The target is a bacterial host attachment protein.

Target sequence: MKKTAGLWIDHRKAVIVVVSDKGEETKVIESKVEKQSAQSAGEPSTSPYESHMVPADDILQRKFTDQLNSYYDEVISLIRNAEAILIFGPGEAKGELKKRLERDKLDGLIEAVETVDDMTDRQIAAKVRGYFQK

Starting minibinder sequence: QPSLEEIIDAGVEFMIEHHDKIYDEIRRRRRRRRGEEAEEEELTEEERQELFRELFRKFREYLRRQQ

Computed backbone of the complex, before any changes:
Amino acid sequence: MKKTAGLWIDHRKAVIVVVSDKGEETKVIESKVEKQSAQSAGEPSTSPYESHMVPADDILQRKFTDQLNSYYDEVISLIRNAEAILIFGPGEAKGELKKRLERDKLDGLIEAVETVDDMTDRQIAAKVRGYFQK
Amino acid sequence: QPSLEEIIDAGVEFMIEHHDKIYDEIRRRRRRRRGEEAEEEELTEEERQELFRELFRKFREYLRRQQ
């Protein structure tokens, strides 16, 4: 049996179910910021004016976008070798991933992109199994 | 006392955690105004800007509560 994949995805995590000759495997990728500044390597600023410091909106938006791109790269690395992919999820992440796959010329792998609500890992696996297996 | 870098990291985590909730709120408003078919449409650029403005506003409120 050739490799197929399905995934539930939002901006916080992707639950990826891969089905192959060796069976079914579930992997979870989380979109989490590595907290390097939580290390004790440097000291926080002691300036009294920094208690009111708020990052500019464009910096936050750019950093958020960069984090999502890294997250989507990780997801794509796990599914790019599949022969067919089912994508589903509740928000914008599924469409954003689809656009990334189109950019990489991998959109031919996409069987469907579906809007769904939150699902348990068990429900996600069952949906992927039902779609690719009869 | 957090550094600017630590505040940026917290902001990105905050946006990851709250983006989909605000997205859902925008979709529900759209459903009430224009019906179920509008709920399935991609966000317009104006709606996307509203989403980010709301994320930034909520993050700034979160920061104020931490002080």
């Amino acid at each position: 049996m050739k490799k197929t994949a399905g995934l539930w995805i939002d901006h916080r995590k992707a639950v990826i179910v891969v089905v192959s000759d060796k069976g079914e495997e579930t992997k979870v990728i989380e979109s989490k910021v590595e907290k390097q500044s939580a290390q004790s390597a440097g000291e926080p600023s002691t300036s009294p004016y920094e208690s009111h410091m708020v990052p500019a909106d464009d910096i936050l938006q750019r950093k958020f976008t960069d984090q999502l791109n890294s997250y989507y790269d990780e997801v794509i690395s796990l599914i790019r070798n599949a022969e067919a992919i089912l994508i589903f999820g509740p928000g914008e992440a599924k469409g954003e991933l689809k656009k990334r796959l189109e950019r990489d010329k991998l959109d031919g792998l996409i069987e469907a992109v579906e809007t769904v609500d939150d699902m348990t890992d068990r429900q996600i696996a069952a949906k992927v199994r039902g779609y690719f297996q009869k | 006392q957090p550094s600017l870098e630590e505040i940026i990291d917290a902001g990105v985590e905050f946006m990851i955690e709250h983006h989909d909730k605000i997205y859902d709120e925008i979709r529900r408003r759209r459903r009430r105004r224009r019906g179920e078919e509008a709920e399935e449409e991609e966000l317009t650029e104006e709606e996307r800007q509203e989403l980010f403005r709301e994320l930034f506003r909520k993050f700034r409120e979160y920061l104020r509560r931490q002080q």

Nothing here is measured: all structures and effects on binding are computational predictions.

## Design 1: p.Arg27Asn

Binder Arg27, in helix 1, hydrogen-bonds to the backbone of target Pro90 but sits near target Lys94, another positive charge. With asparagine here, predicted affinity is essentially unchanged. Asn27 makes no lasting contact, so the lost bond and the relieved repulsion may cancel. The starting sequence remains the best design so far.

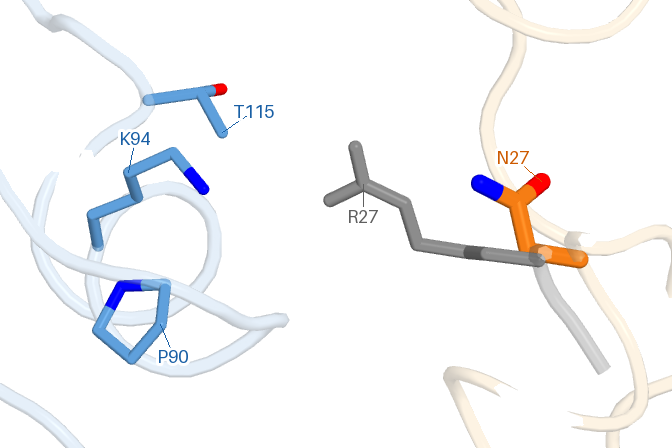
p.Arg27Asn near target Pro90 and Lys94, with the old side chain gray, the new one orange and target residues blue. Each close-up shows one of several predicted models, with close polar atoms joined by dashes; a bond that most other predictions lack is treated as absent in the text.

## Design 2: p.Met15Trp

Binder Met15, in helix 1, rests against target Leu60 and Phe64. Tryptophan is computed to be unfavorable and is not kept. Trp15 retains both contacts and reaches target Gln61, but binder Phe56 loses its own contact with Gln61. The rigid ring probably crowds a space that flexible methionine shares more easily.

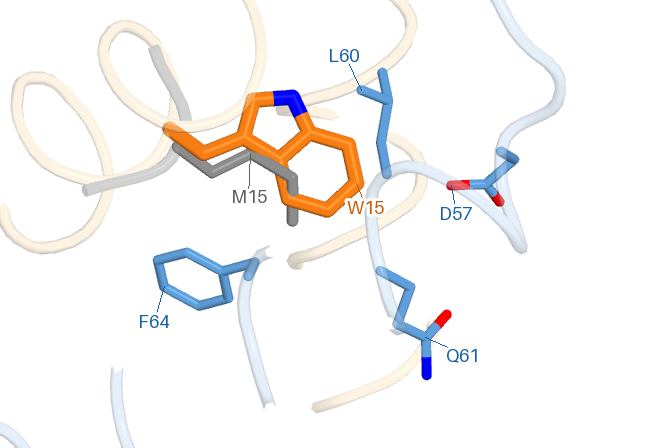
p.Met15Trp beside target Leu60, Gln61 and Phe64.

## Design 3: p.Ile16Asn and p.Phe52Gln

Binder Ile16, in helix 1, touches target Arg12 and Phe64, while binder Phe52, in helix 2, lies against target Gln61 and Phe64. Predicted affinity falls sharply, and the pair is dropped. Asn16 only grazes the target, and Gln52 hydrogen-bonds to Gln61 but leaves Phe64. Stripping nonpolar cover from that ring is the likely cost, though neither mutation is tested alone.

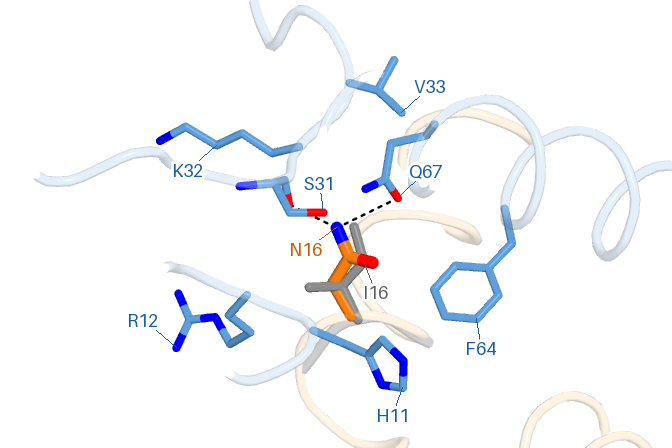
p.Ile16Asn among target Arg12, Ser31 and Phe64.

## Design 4: p.Glu6Ser

Binder Glu6, early in helix 1, has no stable contact with the target. Serine is computed to be neutral and is not adopted. It makes no lasting contact either, suggesting that this position lies outside the interface.

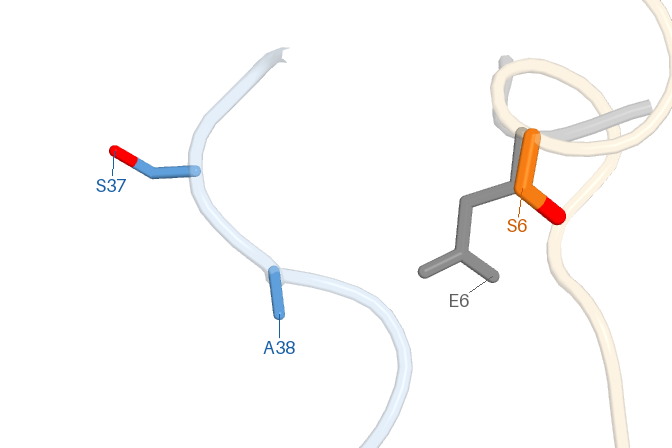
p.Glu6Ser with target Ser37 and Ala38.

## Design 5: p.Gln1Arg and p.Ile16Lys

The binder's terminal Gln1 brushes target Pro44, and its Ile16 meets target Arg12 and Phe64. Predicted affinity holds level, so neither mutation is carried forward.

Arg1 has no regular partner. Lys16 lies against target His11 and Phe64 and hydrogen-bonds to target Ser31 and Gln67, while elsewhere salt bridges form and other contacts lapse. Lysine's long hydrocarbon stem may cover Phe64 much as isoleucine does, which the shorter asparagine scarcely manages.

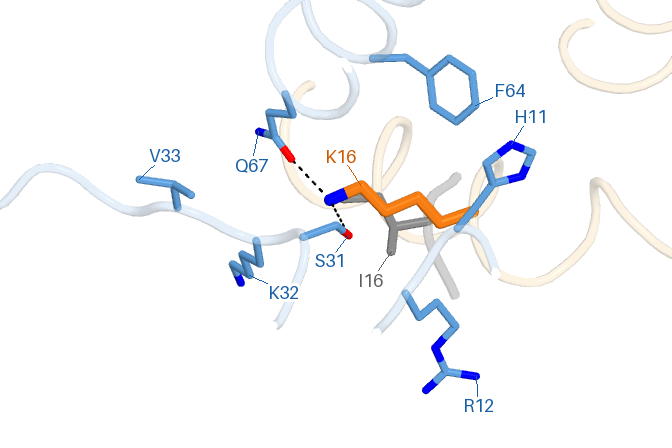
p.Ile16Lys among target His11, Ser31, Phe64 and Gln67.

## Design 6: p.Tyr23Phe

Binder Tyr23, in helix 1, leans on target Gly91 and Glu92. Removing its hydroxyl leaves the modelled interaction about as strong, and tyrosine stays. Phe23 keeps only the Glu92 contact, so the hydroxyl and the contact with Gly91 appear to add little.

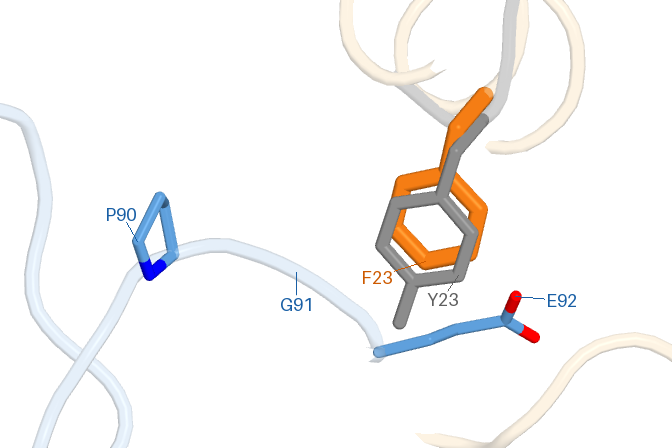
p.Tyr23Phe beside target Pro90, Gly91 and Glu92.

## Design 7: p.Leu4Val

Binder Leu4, near the start of helix 1, touches target Pro55. Valine is expected to make little difference to affinity and is not retained. Val4 touches target Met53 instead, apparently trading one nonpolar contact for a comparable one.

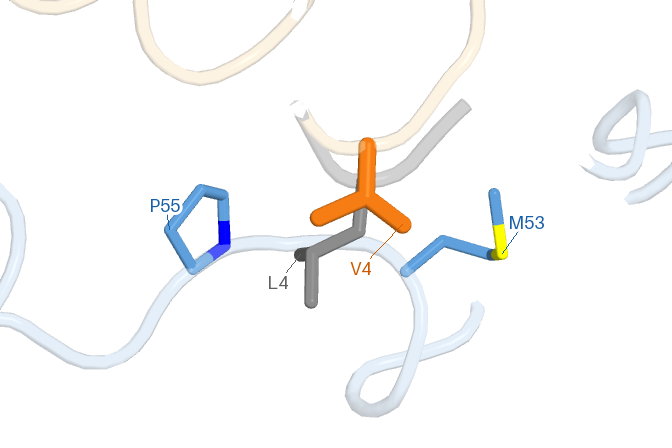
p.Leu4Val near target Met53 and Pro55.

## Design 8: p.Val12Tyr and p.Arg60Leu

Binder Val12, in helix 1, nestles among target Val33, Lys63, Phe64 and Gln67. Binder Arg60, in helix 2, touches target Val54 and forms a salt bridge with target Asp57. The pair is computed to be strongly unfavorable and is discarded.

The binder can no longer be placed reliably, so its new contacts are unknown. Tyrosine may be too large for the valine's niche, and leucine cannot pair with Asp57; either or both could be responsible.

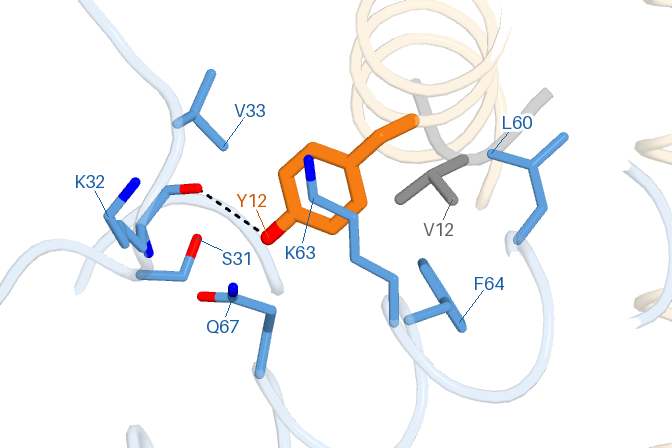
p.Val12Tyr with target Val33, Lys63, Phe64 and Gln67.

## Design 9: p.Asp9Asn and p.Glu40Asp

Binder Asp9, in helix 1, contacts target Val33, and Glu40, in the loop between the binder's helices, hydrogen-bonds to target Thr115. Predicted affinity hardly moves, and both original residues stay. Asn9 still meets Val33, whereas the shorter Asp40 scarcely reaches Thr115. Unless their effects cancel, neither the charge at position 9 nor this loop bond seems important.

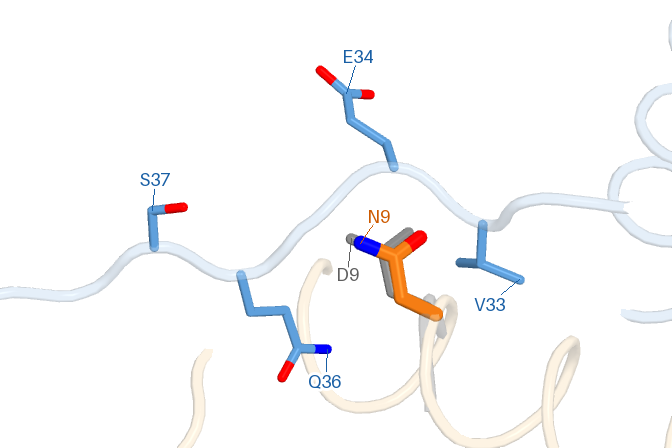
p.Asp9Asn near target Val33 and Glu34.

## Design 10: p.Asp20Glu

Binder Asp20, in helix 1, hydrogen-bonds to target His11 and lies close to the similarly charged target Asp10. Glutamate gives about the same predicted affinity, leaving the starting sequence as the best design so far. Glu20 loses the bond and remains near Asp10, which suggests that the bond contributes little.

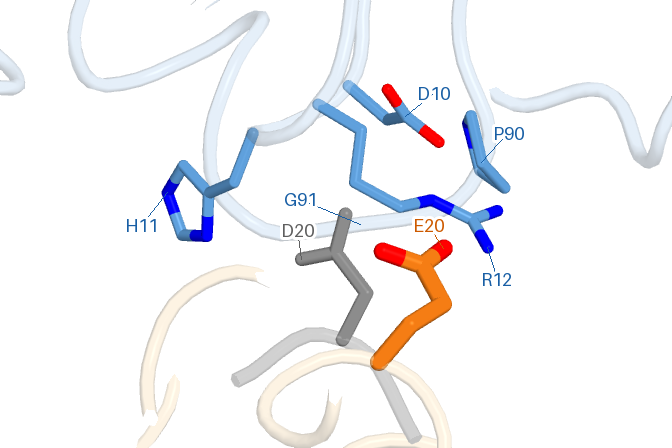
p.Asp20Glu beside target Asp10 and His11.

## Design 11: p.Ile8Glu and p.Thr44Gln

Binder Ile8, in helix 1, sits against target Pro55, Ile59 and Lys63; Thr44, in the binder's loop, has no regular target partner. Predicted affinity rises, and this becomes the best design so far.

Glu8 preserves those contacts and adds a salt bridge to Lys63, while Gln44 stays unengaged. Binder Glu41 also picks up target Lys94 and Thr115, though binder His19 leaves target Glu92. The new charge pairs plausibly explain the gain, but it cannot be assigned to either mutation alone.

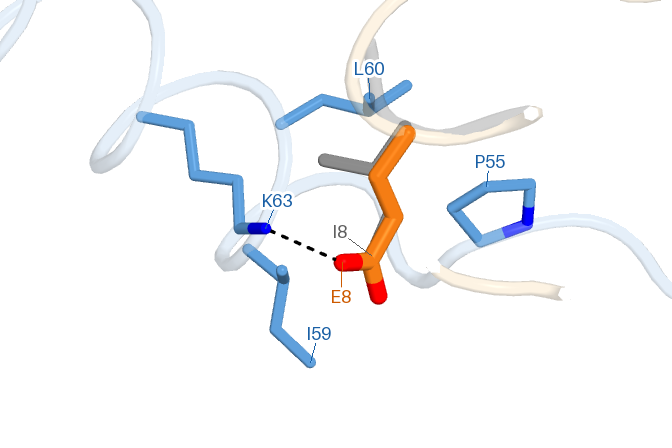
p.Ile8Glu among target Pro55, Ile59 and Lys63.

## Design 12: p.Glu13Asn

In the best design so far, binder Glu13 in helix 1 rests on target Val33. With asparagine, the modelled interaction gets stronger, and the mutation is carried forward alongside Glu8 and Gln44. Asn13 touches target Lys32 and Val33 and hydrogen-bonds to the Val33 backbone. Its short amide, able to both donate and accept hydrogen bonds, probably suits this exposed main chain.

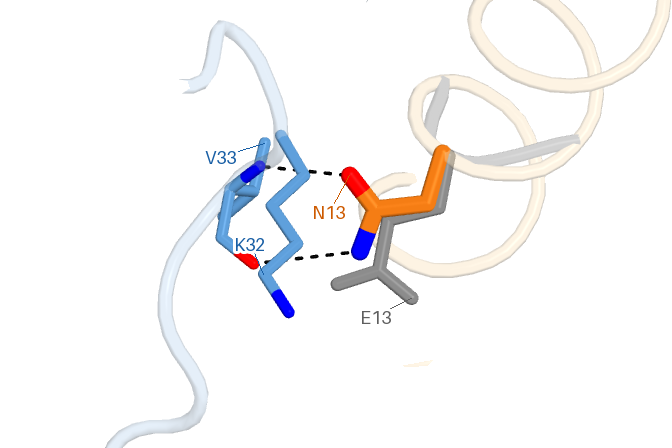
p.Glu13Asn beside target Lys32 and Val33.

## Design 13: p.Ile16Val and p.Arg48Trp

Binder Ile16 now contacts target Arg12, Ser31 and Phe64, and binder Arg48, in helix 2, forms a salt bridge with target Glu92. Predicted affinity is much lower than for design 12, which is retained.

Val16 keeps the same partners, but Trp48 loses the bridge and only skims target Glu96. Binder Glu41 also lets go of target Lys94 and Thr115. This points toward position 48, although the smaller valine may contribute.

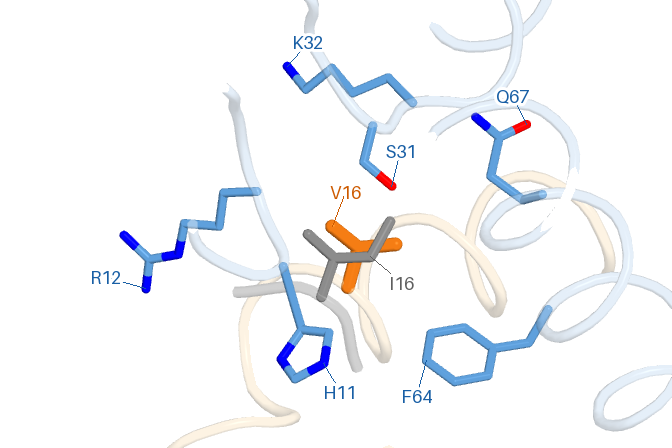
p.Ile16Val among target Arg12, Ser31 and Phe64.

## Design 14: p.Glu42His and p.Phe56Val

Glu42, in the binder's loop, pairs with target Lys99, and binder Phe56, in helix 2, spans target Asp57, Leu60 and Gln61. Together the mutations are expected to reduce affinity, and they are set aside.

His42 merely brushes target Glu92, and Val56 reaches only Leu60. Binder Phe52 shifts from target Phe64 toward Asp57 and Leu60, perhaps filling the vacated space. Both the broken salt bridge and the thinner packing could matter.

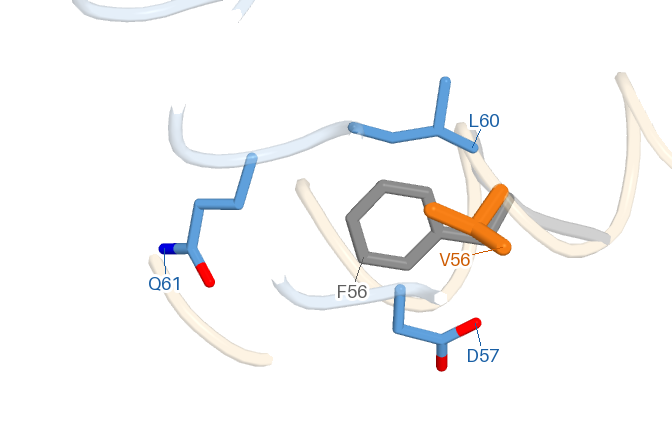
p.Phe56Val beside target Asp57, Leu60 and Gln61.

## Design 15: p.Asp20Asn and p.Arg48Ala

Binder Asp20 bonds to target His11 near target Asp10, and binder Arg48 pairs with target Glu92. The modelled interaction gets weaker, so design 12 remains the best design so far.

Asn20 replaces repulsion from Asp10 with a hydrogen bond to it but gives up His11. Ala48 is out of contact, and binder Glu17 loses a salt bridge to target Arg12. Removing Arg48 is again a likely cause, though no design isolates it.

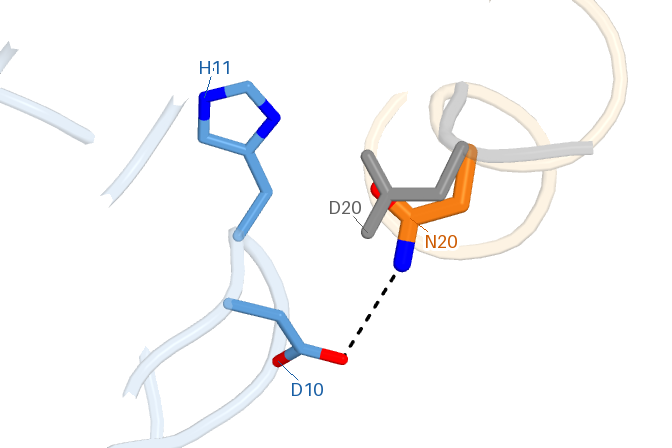
p.Asp20Asn near target Asp10 and His11.

## Design 16: p.Gln1His

Binder Gln1 now makes only glancing contact with target Tyr49. Histidine leaves predicted affinity about where it is and is not kept. His1 finds no lasting partner, consistent with a chain end that contributes little.

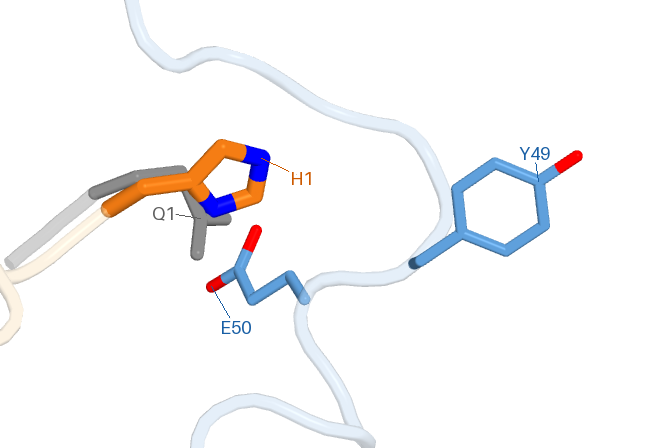
p.Gln1His with target Tyr49 and Glu50.

## What the target wants from a binder

Design 12 is the best overall, carrying p.Ile8Glu, p.Glu13Asn and p.Thr44Gln. Its predicted affinity is much higher than that of the starting sequence, and its interface is modelled with confidence.

Final sequence: QPSLEEIEDAGVNFMIEHHDKIYDEIRRRRRRRRGEEAEEEELQEEERQELFRELFRKFREYLRRQQ

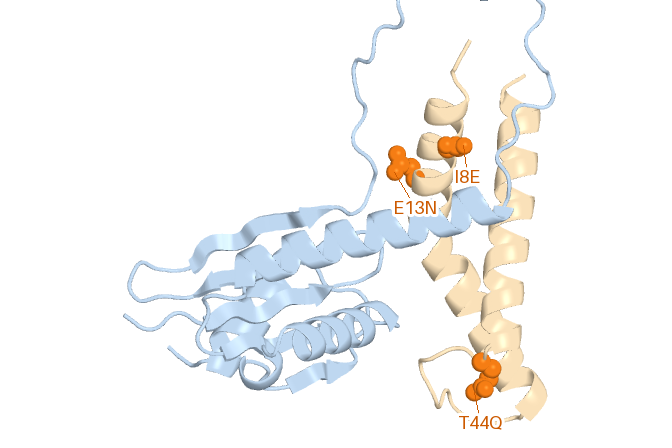
The final complex, with the target pale blue, the binder pale orange and side chains that differ from the start as orange spheres.

The predictions favor a nonpolar core over target Leu60 and Phe64, built from binder Val12, Met15, Ile16, Phe52 and Phe56. They suggest a compact side chain at 12, a flexible one at 15, enough hydrocarbon at 16 to cover Phe64, and aromatic rings at 52 and 56.

Around that core, they favor matched polar partners: binder Glu8 with target Lys63, binder Asn13 with the target Val33 backbone, and binder Arg48 and Arg60 with target Glu92 and Asp57, respectively. In the binder's loop, acidic Glu41 and Glu42 complement target Lys94 and Lys99.

The predictions argue against bulky rings at binder positions 12 and 15, shrinking the phenylalanines, or removing Arg48 or Arg60, although apart from position 15 this evidence comes from paired mutations. Binder positions 1, 4, 6, 9, 23, 27 and 40 tolerate the substitutions tried, with no predicted gain.